# Fitting a minibinder to a bacterial glutaredoxin domain

The starting design is an 83-residue minibinder that lays one strand along its target, a bacterial glutaredoxin domain-containing protein.

Target: MSKVTMYVKDGCPYCAAARKHFTEEGYEITEINVPKTPGAREKMLELSGGKSMVPVIVAEDGTVTVGFGGG

Starting binder: GLEEFEYIVKYRLRDDGKIWVFPAKVIRDGDRWTVEFIGEDDGEEYIGAWSIRAKDPNMTPEEAIEEVLKKVGFDAIRLKRIR

This is the structural model for those sequences.
């Protein structure tokens, strides 16, 4: 089973889209609510290269995707 | 050539009916539209961005917001342009 970790903020429409996408693709999802998780914002920024964008998506192999959106 | 537009957007997640109100920035670059929703918590910004290609050269920023929200499972309730 494929796994992803997603750094998210409540109310972001594109975090919801990412959740739906990975659920439909059969992934096991771990969500980190960034504003509510101590230390998570610093980790999110480290992963994104300083970009305060959501979602930040980390694949099992360590690949980081910053953002989720069209095309 | 970039055009930018700023809105306050009220929208609802279809699955649970929860309502959100967020600033949005719409950015047009030719036929590419990007709709950013800008969240804030404790003074920090969290930006989500989604891009689409215009179907019609007459697409408006409101249509871009509505199309993106519909695509990701939300209903737009109210769009208020502020810039």
């Amino acid at each position: 089973m494929s796994k992803v970790t997603m750094y998210v903020k409540d109310g972001c429409p594109y975090c919801a889209a990412a959740r739906k996408h990975f659920t439909e693709e059969g992934y096991e999802i771990t969500e980190i609510n960034v504003p509510k998780t101590p230390g998570a914002r610093e980790k999110m920024l480290e992963l994104s290269g300083g970009k305060s964008m959501v979602p930040v998506i980390v694949a099992e192999d360590g690949t980081v995707t910053v953002g989720f959106g069209g095309g | 050539g970039l055009e930018e537009f700023e809105y306050i957007v009220k929208y609802r997640l279809r699955d649970d009916g929860k309502i959100w109100v967020f600033p949005a920035k719409v950015i047009r670059d030719g036929d590419r539209w990007t709709v950013e929703f800008i969240g804030e918590d404790d003074g920090e910004e969290y930006i989500g961005a989604w891009s689409i290609r215009a179907k019609d050269p007459n697409m408006t920023p409101e249509e871009a917001i509505e199309e993106v929200l519909k695509k990701v499972g939300f209903d737009a309730i109210r769009l208020k342009r502020i810039r």

Along that strand, binder Ile47 and Ser51 form backbone hydrogen bonds with target Ser52, Val54 and Gly71. Nearby, binder Phe37, Val68, Leu69, Val72 and Phe74 gather around target Pro13 and Tyr14.

All structures here are computed, and each mutation's effect is inferred from the predicted interface rather than measured. Each step modifies the current lead, the best design so far.

## Tyr46Phe

Is Tyr46Phe a predicted gain, loss or wash? A loss. Binder Tyr46 nestles among target Lys9, Val34, Pro35, Met44 and Val54. Phenylalanine keeps Lys9 and Val54 but trades the rest for Cys12 and Pro13. The hydroxyl may help seat the ring, and tyrosine stays.

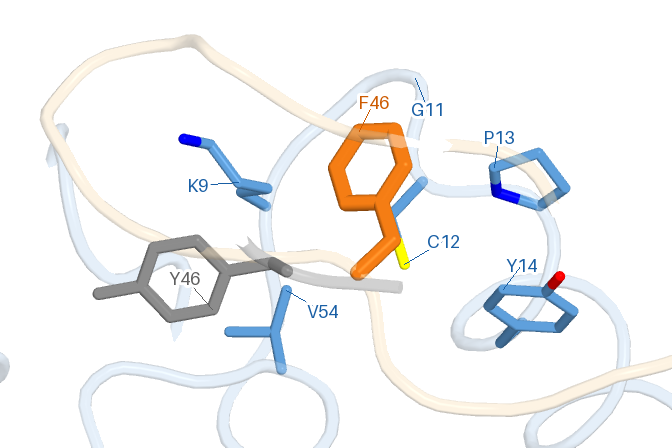
Tyr46Phe near target Lys9, Cys12, Pro13 and Val54, with the old binder overlaid on the new pose: old side chain gray, new orange, target residues blue. Only one of the repeated predictions is pictured each time, with dashes for its possible hydrogen bonds; the text follows the consensus of the predictions, so the two can differ.

## Phe74His

Does Phe74His make a weaker binder? Not weaker, just equivalent in the prediction. The smaller, more polar ring keeps target Pro13 and loses Ala16, which binder Asp15 now touches. Such exchanges may even out, and the current lead stands.

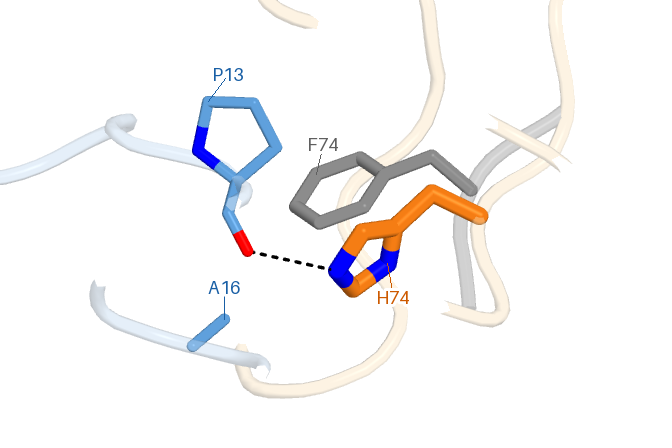
Phe74His beside target Pro13 and Ala16.

## Glu45Met

Does Glu45Met outperform the current lead? No, it is predicted to underperform badly and is dropped. Binder Glu45 hydrogen-bonds to target Arg41 and Ser52 through its backbone. Methionine has the same backbone, yet the variant cannot be placed reliably, so the contacts offer no explanation.

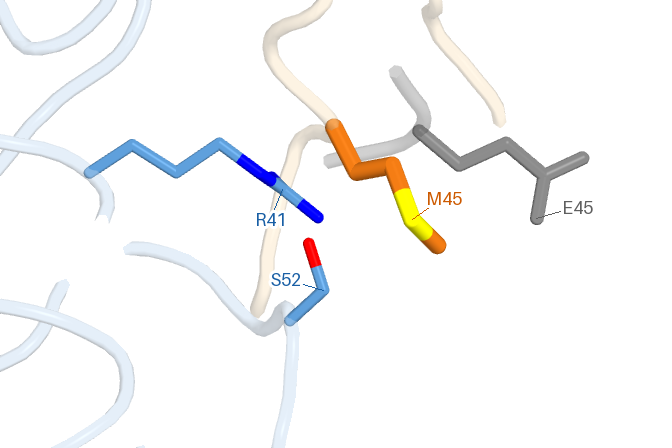
Glu45Met overlaid on the earlier pose, near target Arg41 and Ser52.

## Tyr11Phe/Phe74Tyr

Does Tyr11Phe/Phe74Tyr weaken or strengthen the modelled grip? It weakens it, so neither mutation stays. Without its hydroxyl, binder position 11 loses a hydrogen bond to the backbone of target Gly11, while binder Tyr74 preserves contact with target Pro13 and Ala16. The lost bond is a plausible cause, but the pairing prevents firm blame.

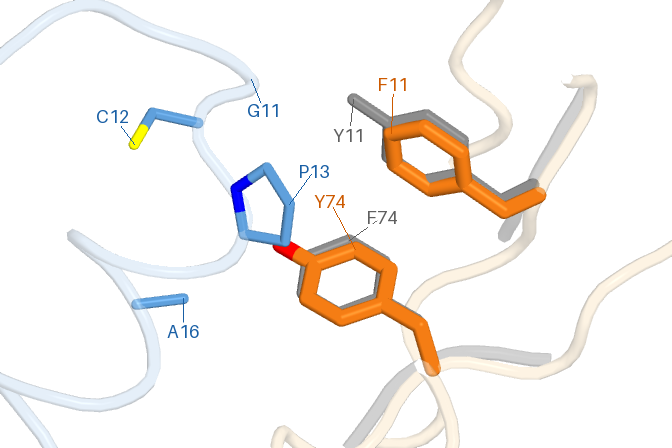
Tyr11Phe/Phe74Tyr near target Gly11, Cys12, Pro13 and Ala16.

## Glu40Asp

Any binding benefit from Glu40Asp? None: it is a large predicted liability and is discarded. Either acid only grazes target Lys9, but binder Asp41 loses target Pro35, and binder Glu44 and Glu45 lose contacts with target Arg41. The shorter side chain seems to unsettle its neighbors, despite new backbone bonds from binder Gly43.

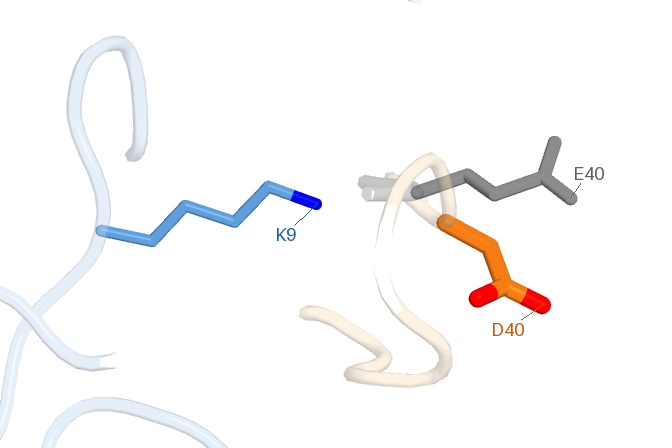
Glu40Asp beside target Lys9.

## Phe22Leu/Ala49Pro

How does Phe22Leu/Ala49Pro fare against the current lead? Far worse in the prediction, so both are dropped. Binder Phe22 rests against target Lys9 and Gly11, whereas leucine only skims Gly11. Binder Pro49, like alanine, makes little contact, but proline lacks a backbone NH and can distort a strand. Either mutation could be responsible.

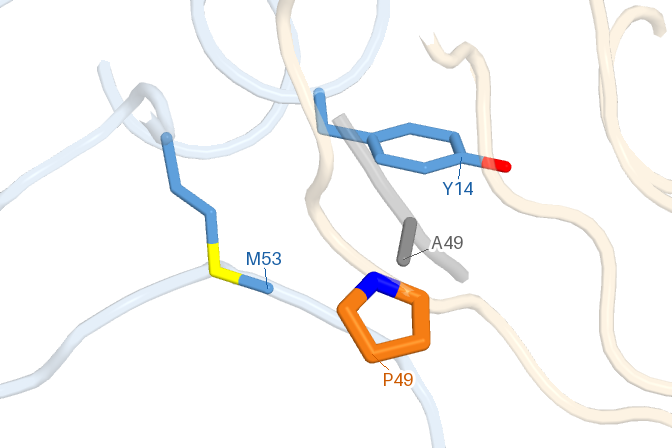
Ala49Pro near target Tyr14 and Met53.

## Glu44Tyr

Gain, loss or wash for Glu44Tyr? A large predicted loss, and glutamate stays. Binder Glu44 forms a salt bridge with target Arg41. Tyrosine hydrogen-bonds to that arginine but enters the pocket that held binder Tyr46. The pose shifts and binder Phe22 loses its contacts, suggesting that the salt bridge helps keep the strand aligned.

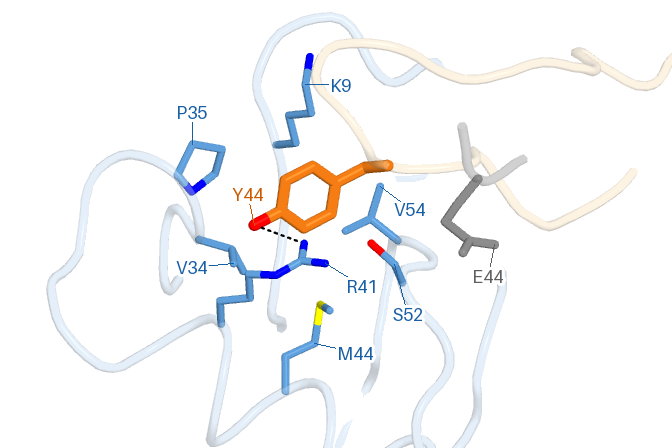
Glu44Tyr near target Val34, Pro35, Arg41 and Met44, with the old binder overlaid on the new pose.

## Tyr11Asn/Ser51Ala

Is binding expected to weaken with Tyr11Asn/Ser51Ala? Yes, greatly, and the pair is rejected. Binder Tyr11 touches target Gly11 and Pro13, while binder Ser51 pairs with the backbone of target Gly71. No dependable pose emerges for the variant. Asparagine may be too short to replace tyrosine, though neither mutation is tested alone.

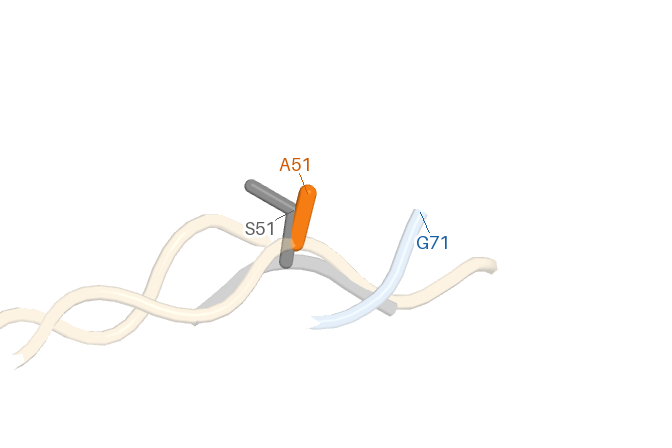
Ser51Ala overlaid on the earlier pose, beside target Gly71.

## Phe37Met/Trp50Tyr

Does Phe37Met/Trp50Tyr outperform the current lead? Yes, it is predicted to, and it becomes the current lead. Flexible binder Met37 keeps target Pro13 and Tyr14. Binder Tyr50 gives up target Phe68 but retains Tyr14, Gly69 and Gly70, while binder Ser51 and Arg53 gain contacts with target Gly71. Slimmer side chains may let this end settle closer, although the credit cannot be divided.

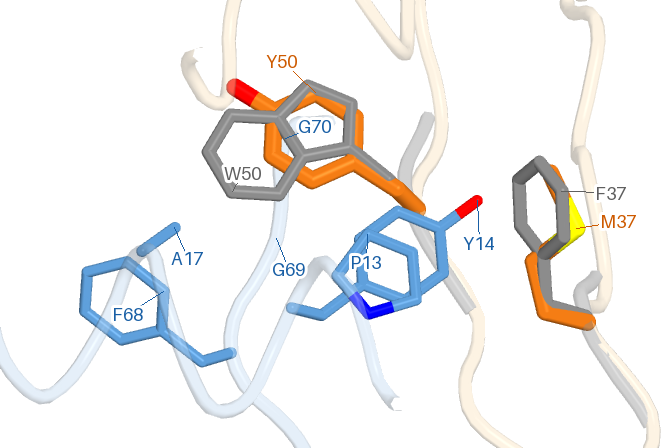
Phe37Met/Trp50Tyr near target Pro13, Tyr14, Phe68, Gly69 and Gly70.

## Ala49Ser

Does Ala49Ser loosen or tighten the grip? Neither: the predicted grip is essentially unchanged, and alanine stays. Both residues merely brush target Tyr14, Met53, Phe68 and Gly69, and the added hydroxyl finds no evident partner.

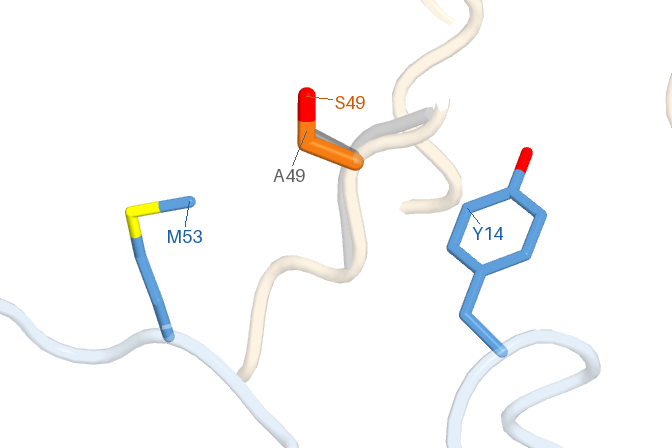
Ala49Ser near target Tyr14 and Met53.

## Phe22Trp

Any benefit from Phe22Trp? Yes, a large predicted one, and it joins the current lead. Binder Phe22 by now touches only target Gly11, while tryptophan spans Lys9, Gly11 and Cys12. Glycine leaves the loop's backbone exposed, which probably suits a broad, flat ring. The gain comes even though binder Arg53 loses its bond to target Gly71.

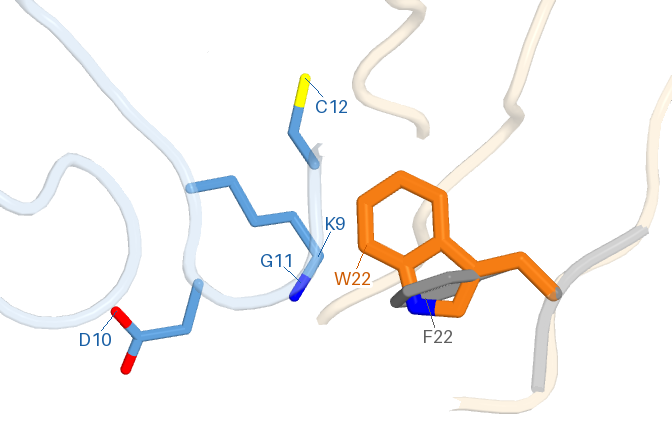
Phe22Trp against target Lys9, Asp10, Gly11 and Cys12.

## Ile47Trp

How does Ile47Trp compare with the current lead? It fares far worse in the model, so isoleucine stays. The backbone bonds to target Ser52 and Val54 persist, and binder Arg53 regains target Gly71. The contacts do not explain the result, though a branched isoleucine may support this strand better than a bulky ring.

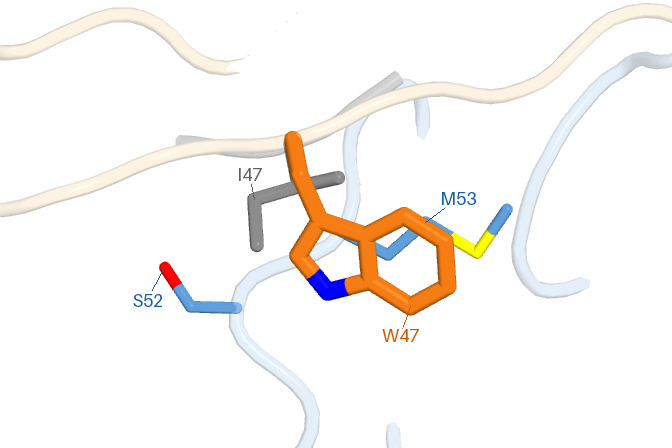
Ile47Trp beside target Ser52 and Met53.

## Leu13Tyr

Is Leu13Tyr a gain, loss or wash? A predicted gain, and it is carried forward. Binder Leu13 has no consistent target contact, but the longer tyrosine reaches target Ala16. Binder Asp15 also gains a salt bridge with target Lys20, so the benefit likely comes from extending the interface along this helix.

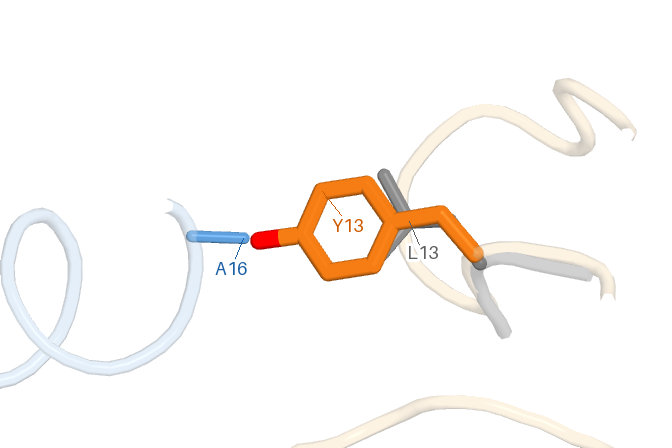
Leu13Tyr beside target Ala16.

## Ala49Glu

Would Ala49Glu make a weaker binder? No, an equivalent one by prediction, and the current lead holds. Glutamate leans against target Met53, which alanine only grazes, but its charge finds no partner. Extra contact alone apparently earns little here.

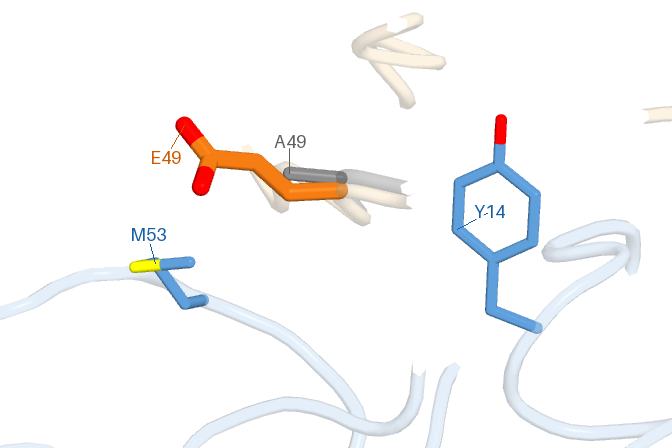
Ala49Glu near target Tyr14 and Met53.

## Glu44Leu/Arg53His

Does Glu44Leu/Arg53His outperform the current lead? No, it is predicted to fall far short and is set aside. Binder His53 loses arginine's faint touch on target Gly71. Binder Leu44 gives up the salt bridge with target Arg41 and enters the Tyr46 pocket as the pose shifts, costing binder Tyr13 and Trp22 contacts. The resemblance to Glu44Tyr points toward position 44, without isolating it.

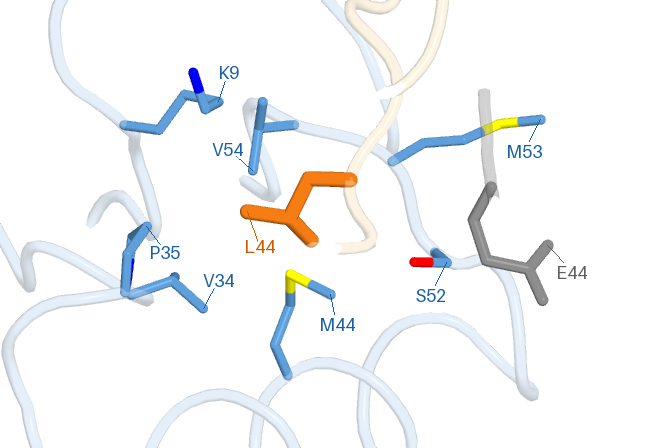
Glu44Leu near target Val34, Pro35, Met44 and Val54, with the old binder overlaid on the new pose.

## Glu45Arg/Gly48Ala

Does Glu45Arg/Gly48Ala weaken or strengthen the predicted grip? Neither, so the pair is not adopted. Binder Arg45 keeps the backbone bond to target Ser52 but loses the one to Arg41. Binder Ala48 adds a methyl against target Tyr14 and Val54, where glycine hardly reaches. The effects may cancel, and position 45 apparently need not be acidic in this setting.

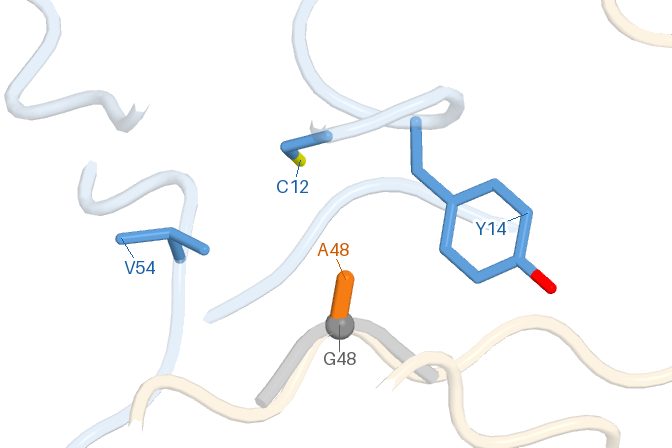
Gly48Ala near target Cys12, Tyr14 and Val54.

## What this target wants

The best design carries Leu13Tyr/Phe22Trp/Phe37Met/Trp50Tyr. Its predicted binding is far better than the start's, with a confidently modelled interface.

Final binder: GLEEFEYIVKYRYRDDGKIWVWPAKVIRDGDRWTVEMIGEDDGEEYIGAYSIRAKDPNMTPEEAIEEVLKKVGFDAIRLKRIR

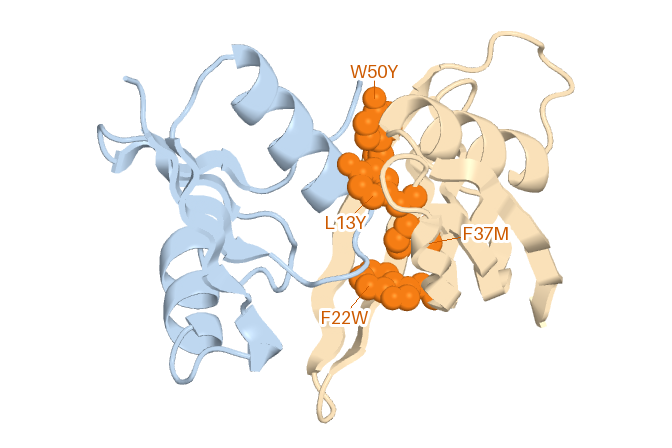
The final complex, with the target pale blue, the binder pale orange and the side chains that differ from the start as orange spheres.

The predictions favor a binder strand paired with the target's backbone through positions 47 and 51. Along it, binder Glu44 should meet target Arg41, and binder Tyr46 should fill the pocket by target Val34, Pro35 and Met44.

They also favor aromatic cover from target Lys9 to Ala16: tryptophan at binder position 22, tyrosine at 13, and probably the hydrogen-bonding tyrosine at 11. Target Pro13 and Tyr14 suit a largely nonpolar surround, with binder Met37 and Tyr50 favored as a pair. Binder position 49 tolerates serine or glutamate, and 74 tolerates histidine.

In the binder, the predictions argue against aspartate at 40, hydrophobic replacements at 44, methionine at 45, phenylalanine at 46 and tryptophan at 47. Leucine at 22 and proline at 49 are suspect, though they are only tested together.